The surface that this binder covered was a patch of aromatic side chains, proline- and glycine-rich loops and a short stretch of helix. It belonged to a chalcone isomerase domain-containing protein from an unclassified Azospirillum.

The target sequence, possibly a single domain of that protein, was: MRWALGALLLVSALCSASPLPAAEPQSAALPSAAPPPLALAGCAARRFLLFPVYDLHLYLPQRPASEAVAFDPGTPKAMELTVTYPGNIPGRMPGSWRTRFEERRLPPALIADLDRLYQNLKGGDVLAIEYRPGRGSVVRLNTVTQTVNPGPALIEALLDIWMGPRALNPEIRAQLLSGHC

We started from this 65-residue minibinder: SAIAVAIKNGLTLIYLELKYIEAVKKGGDEPSIEQQDDIDQLKAMVKYQSEQFIKSLEQVKKELQ

Predicted complex (target, then binder):
Amino acid sequence: MRWALGALLLVSALCSASPLPAAEPQSAALPSAAPPPLALAGCAARRFLLFPVYDLHLYLPQRPASEAVAFDPGTPKAMELTVTYPGNIPGRMPGSWRTRFEERRLPPALIADLDRLYQNLKGGDVLAIEYRPGRGSVVRLNTVTQTVNPGPALIEALLDIWMGPRALNPEIRAQLLSGHC
Amino acid sequence: SAIAVAIKNGLTLIYLELKYIEAVKKGGDEPSIEQQDDIDQLKAMVKYQSEQFIKSLEQVKKELQ
């Protein structure tokens, strides 16, 4: 998978349909300044038994996080997942995540790509999903980015997993909504 | 040693998997979505540790050649 193979398969393969004369490579990291700026509005940590697994950072236009603002399709938003597990996270993407992606009707090929990406996450990796109305969604793994055009469905599915009324873990949901970082 | 640590970790994870599955079954209900994710994660961790153990044995075998 392109994300799983890392920088050797730069975004050039999927961006080959973009003939624009770019002054700099498309595979460059996302600019640190994204307009309009997003604020770190919520933080949570996923632990499993004795193991840290990942940290979650929710970005919204203002603090603190609120469910209504986060789920508003007119609100720009981002979720950043930092792997805290020492080494590769063993196993496939959780079945519950696949269910939430299917409920939001993400394309099956995208779900498969996300599953492969998950299987290759290792300690220190940063996965970020950003949605901006009118611009679509961007997935970033470390310094490699890719535009994905399912509208807000991907970021909404991620919010369903951790923050919505049927969030899978009430403690993570409470942490995200607390605004404490 | 690396082999001893891998064995201890693998046995600990297998034990935790069995106790967790047993506790879910003793409750009499089917696992919730989150509990099923936890069970699947435990199984993957056990599998990973077993694979690391096998790799350690293969390395020792090569060093004895």
């Amino acid at each position: 998978m392109r994300w799983a193979l890392g920088a050797l398969l730069l975004v050039s393969a999927l961006c080959s349909a973009s003939p624009l004369p770019a002054a700099e490579p498309q595979s460059a990291a996302l600019p640190s300044a994204a307009p309009p700026p997003l604020a770190l509005a919520g933080c949570a940590a996923r632990r499993f038994l004795l193991f840290p697994v990942y940290d979650l950072h929710l970005y919204l236009p203002q603090r603190p996080a609120s469910e209504a603002v986060a789920f508003d399709p007119g609100t720009p938003k981002a979720m950043e997942l930092t792997v805290t597990y020492p080494g590769n996270i063993p196993g496939r993407m959780p079945g519950s995540w696949r269910t939430r992606f299917e409920e939001r009707r993400l394309p099956p090929a995208l779900i498969a790509d996300l599953d492969r990406l998950y299987q290759n996450l290792k300690g220190g990796d940063v996965l970020a999903i950003e949605y901006r109305p009118g611009r679509g969604s961007v997935v970033r793994l470390n310094t490699v980015t890719q535009t994905v055009n399912p509208g807000p469905a991907l970021i909404e599915a991620l919010l369903d997993i951790w923050m919505g009324p049927r969030a899978l873990n009430p403690e993570i949901r409470a942490q995200l909504l607390s605004g404490h970082c | 040693s690396a082999i001893a640590v891998a064995i201890k970790n693998g046995l600990t994870l297998i034990y935790l998997e069995l106790k967790y599955i047993e506790a879910v079954k003793k409750g009499g209900d089917e696992p919730s979505i989150e509990q099923q994710d936890d069970i699947d994660q435990l199984k993957a961790m056990v599998k990973y540790q077993s694979e690391q153990f096998i790799k350690s044995l293969e390395q020792v075998k090569k060093e004895l050649q």

Every structure and binding effect here was computed rather than measured, so any could be mistaken. Each variant was built on the best design so far, which I'll call the parent.

The first variant paired L42G with A44R, in the binder's second helix. Leu42 had rested against the target's Phe48 and Leu49, and Ala44 against its Pro90. The pair was predicted to be damaging, and the binder could no longer be placed reliably. Glycine may have cost packing and helix stability, or arginine may have crowded the proline; the two effects could not be separated.

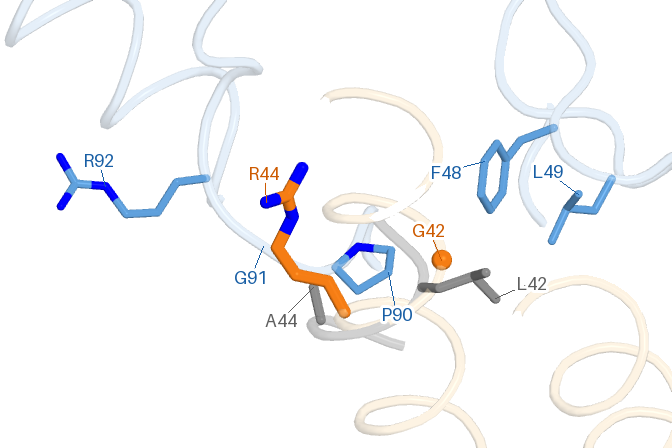
L42G and A44R near target Phe48, Leu49 and Pro90, with old side chains gray, new ones orange and target residues blue. Here and below, any dashes link polar atoms that lie close in one sampled model; a bond that most other predictions lack is treated as absent in the text.

Next came Q59E, far along the same helix, where the glutamine had no lasting contact with the target. It was predicted to be tolerated, with little change, and the parent stayed. The glutamate found no steady partner either, which probably explained the indifference.

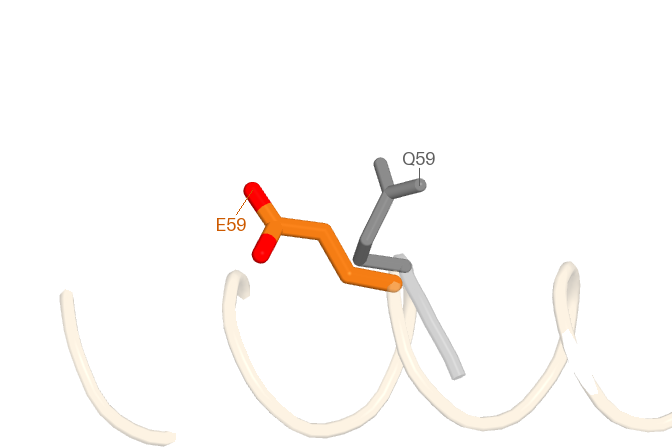
Q59E, with the old binder laid onto the new pose and no target residue near enough to draw.

I33Q and D37L changed the binder residues facing the target's Ser96. Ile33 had leaned on that serine, while Asp37 had hydrogen-bonded to its side chain and backbone. This variant was predicted to bind more weakly, and its position on the target became uncertain. Leucine's side chain cannot form those bonds, a plausible cause, though the glutamine may have contributed.

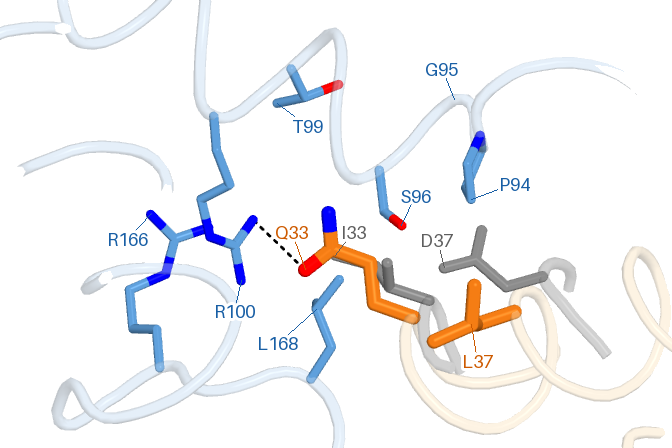
I33Q and D37L beside target Pro94, Gly95, Ser96 and Thr99.

A44S added a hydroxyl to the binder alanine lying against the target's Pro90. Predicted binding was about the same, so the mutation was not kept. Serine still touched Pro90 and added a hydrogen bond to the target's Gly91 backbone, perhaps only repaying the cost of taking a hydroxyl out of water.

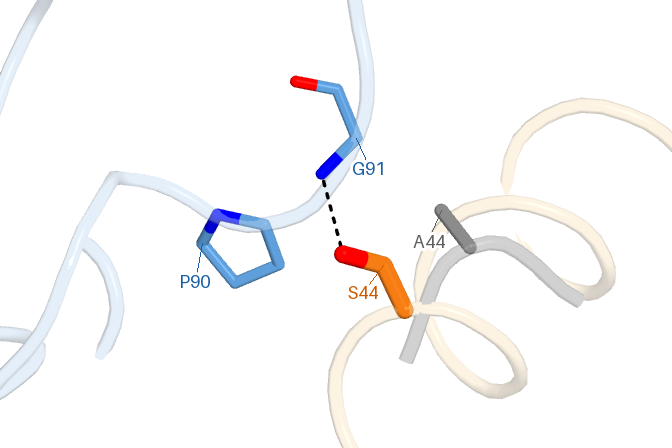
A44S next to target Pro90 and Gly91.

With D37P, the binder aspartate that bonded to the target's Ser96 was changed alone. The prediction was for weaker binding, and no dependable bound arrangement emerged. Proline probably both removed those hydrogen bonds and strained the helix.

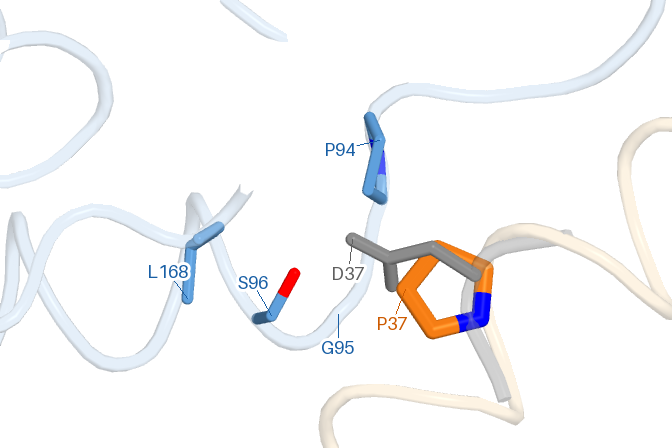
D37P with target Pro94, Gly95 and Ser96.

S50A took the hydroxyl off a second-helix serine that had no regular contact with the target. It was predicted to be highly advantageous, and this variant became the parent. Ala50 also stayed off the target, but contacts shifted elsewhere. Binder Leu16 moved from the target's Leu49 to its Phe51, which binder Leu13 left, and binder Lys19 picked up Leu49. Binder Asp38 lost its salt bridge to target Arg46. These shifts did not clearly explain the gain; alanine, which favors helices, may have steadied the binder's own fold.

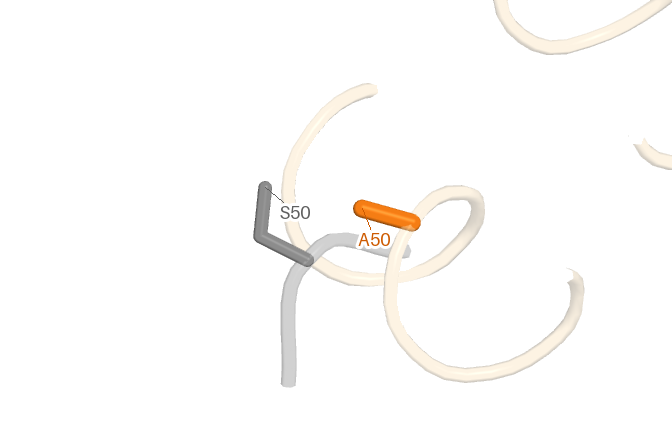
S50A, with no target residue close enough to appear.

On this new parent, D37F put an aromatic ring where the aspartate had hydrogen-bonded to the target's Ser96 side chain and the backbone of Gly95 and Ser96. The variant was predicted to bind far more weakly and had no trustworthy placement. A bulky, nonpolar ring was presumably a poor partner for those polar groups.

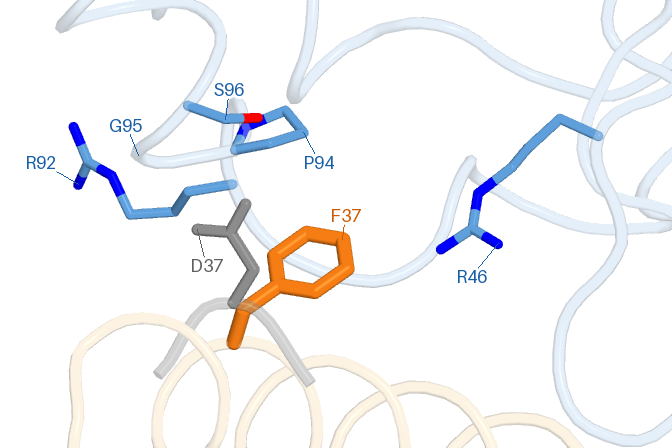
D37F among target Arg46, Arg92, Pro94, Gly95 and Ser96.

I33V and E34R came together. Binder Ile33 had contacted the target's Ser96, while Glu34 had only grazed its Leu168. The combination was predicted to be severely damaging, leaving the binding geometry unresolved. A shorter side chain at 33 or the reversed charge at 34 could have been responsible, but neither mutation was tried alone.

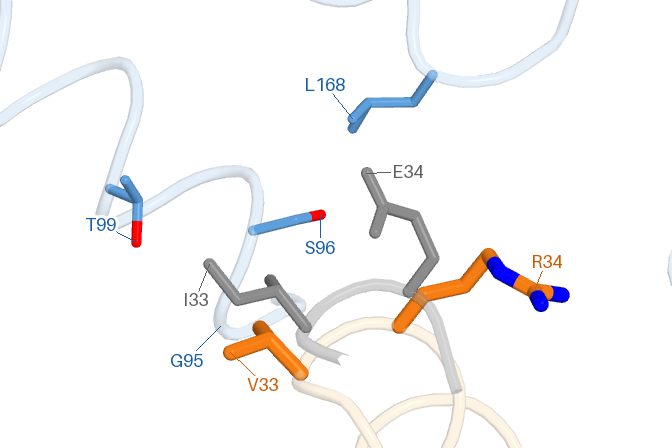
I33V and E34R, laid onto the parent's pose, near target Gly95, Ser96, Thr99 and Leu168.

D38E and Q41M altered binder residues that both lay against the target's Phe48; Gln41 had also hydrogen-bonded to its Pro90 backbone. This variant was predicted to bind more tightly, and both mutations joined S50A in the parent. Glu38 stayed on Phe48, and Met41 packed against Phe48 and Pro90. Meanwhile, binder Ile33 reached target Gly95, and binder Tyr48 traded target Pro90 for Tyr85 and Pro86. Flexible, nonpolar methionine may have suited the space between two rings, although the credit belonged to the pair.

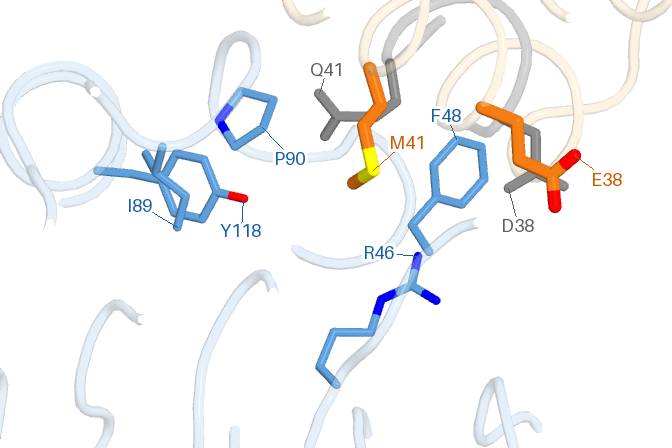
D38E and Q41M with target Arg46, Phe48, Ile89 and Pro90.

Y48R then replaced that binder tyrosine, which had lain across the target's Tyr85, Pro86 and Gly87. The mutation was predicted to be damaging. Arginine went to target Asn88 instead, touching it and bonding to its backbone, while binder Met45 lost Tyr85. A broad ring apparently covered this loop better than a slender, charged chain.

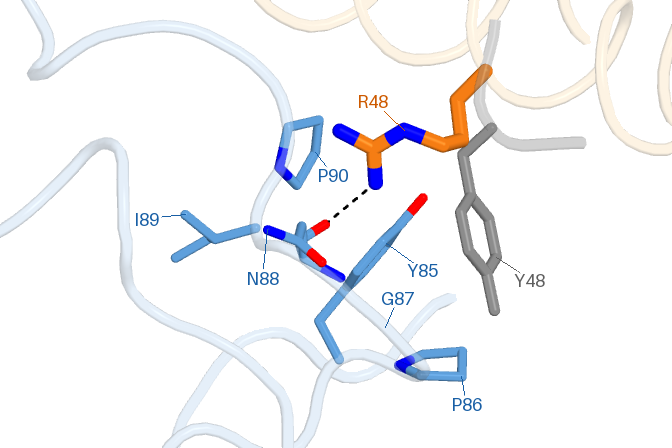
Y48R along the target stretch from Tyr85 to Pro90.

M45Q changed a binder methionine nestled among the target's Phe48, Phe51, Tyr85 and Pro90. Much weaker binding was predicted. Glutamine kept Phe48 and Tyr85 but let go of Phe51 and Pro90. Though similar in length, it carried a polar amide, probably ill suited to this hydrophobic cluster.

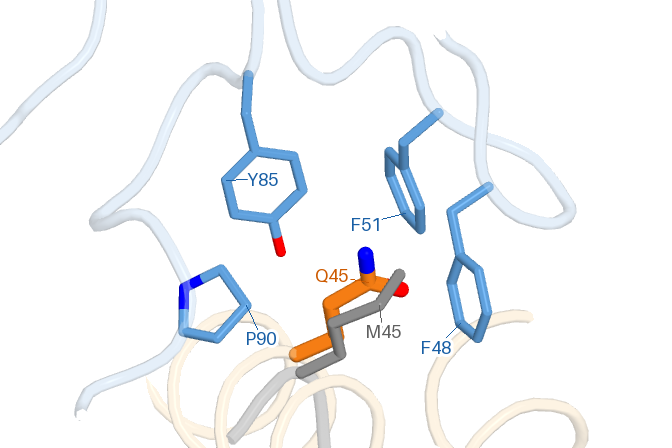
M45Q amid target Phe48, Phe51, Tyr85 and Pro90.

Over on the binder's first helix, L16F enlarged the leucine that touched the target's Phe51. This was predicted to be strongly damaging. The new ring reached both Leu49 and Phe51 on the target, but binder Met45 lost its contact with Phe51. The extra bulk may have disturbed the packing next door, so touching more of the target was no guarantee of a gain.

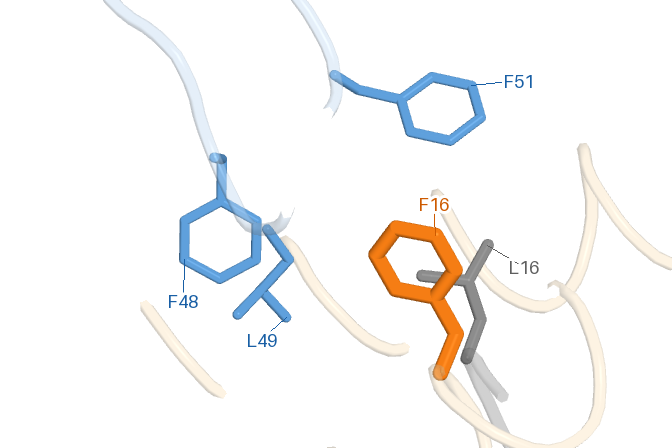
L16F facing target Phe48, Leu49 and Phe51.

I33F swapped in a ring for the binder isoleucine resting on the target's Gly95 and Ser96. The variant was predicted to bind more weakly. Phenylalanine made no consistent contact with the target, suggesting that it could not settle where the more compact isoleucine had fitted.

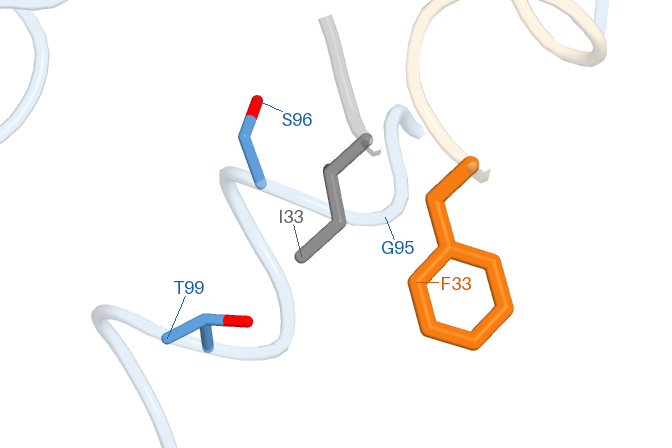
I33F near target Gly95, Ser96 and Thr99.

D37E kept the charge but lengthened the binder aspartate, which had touched the target's Pro94 and hydrogen-bonded to Gly95 and Ser96. The mutation was predicted to be damaging. Glutamate retained the Pro94 contact but none of the hydrogen bonds. Together with the leucine, proline and phenylalanine variants, this suggested that the site needed a carboxylate at just aspartate's reach.

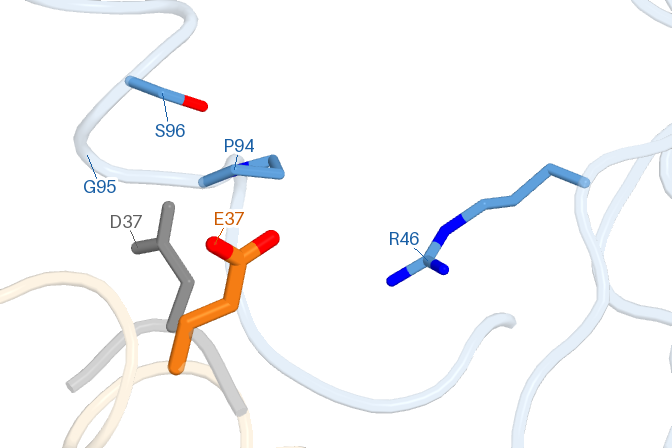
D37E beside target Arg46, Pro94, Gly95 and Ser96.

Y15F and A44V made one change in each binder helix. Tyr15 had only brushed the target's Leu49 and Phe51, and Ala44 had sat against its Pro90. Weaker binding was predicted, and the parent was retained. Phe15 just skimmed Phe51 and Val44 still met Pro90, but binder Met45 lost that proline. The branched valine may have crowded it away, though the missing tyrosine hydroxyl could also have mattered.

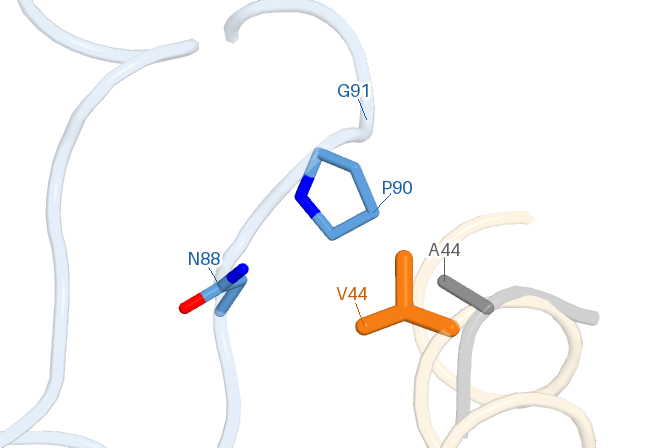
A44V near target Asn88, Pro90 and Gly91.

The best design overall thus carried S50A, D38E and Q41M. Its interface was modelled with confidence, and it was predicted to bind far more tightly than the starting design.

Its sequence was: SAIAVAIKNGLTLIYLELKYIEAVKKGGDEPSIEQQDEIDMLKAMVKYQAEQFIKSLEQVKKELQ

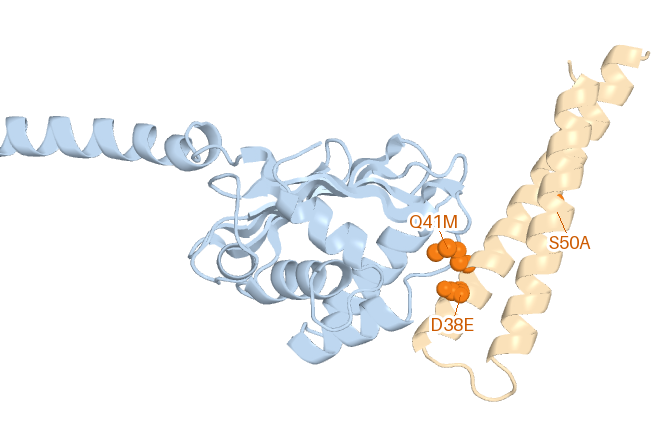
The whole final complex, with the target pale blue, the binder pale orange and the side chains changed by D38E, Q41M and S50A as orange spheres.

So what did this target want from a binder? The predictions favored a nonpolar center, with binder Met41, Leu42 and Met45 over the target's cluster of Phe48, Phe51, Tyr85 and Pro90, and binder Glu38 alongside. Around that center, they favored a binder with leucine at 16, isoleucine at 33, a small residue at 44 and tyrosine at 48. They preferred aspartate at 37, bonding to the target's Gly95 and Ser96, over every replacement tried, and alanine over serine at 50, away from the interface. They argued against phenylalanine at 16 or 33, a polar amide at 45 and arginine at 48, and against extra contacts gained at the expense of Met45's packing.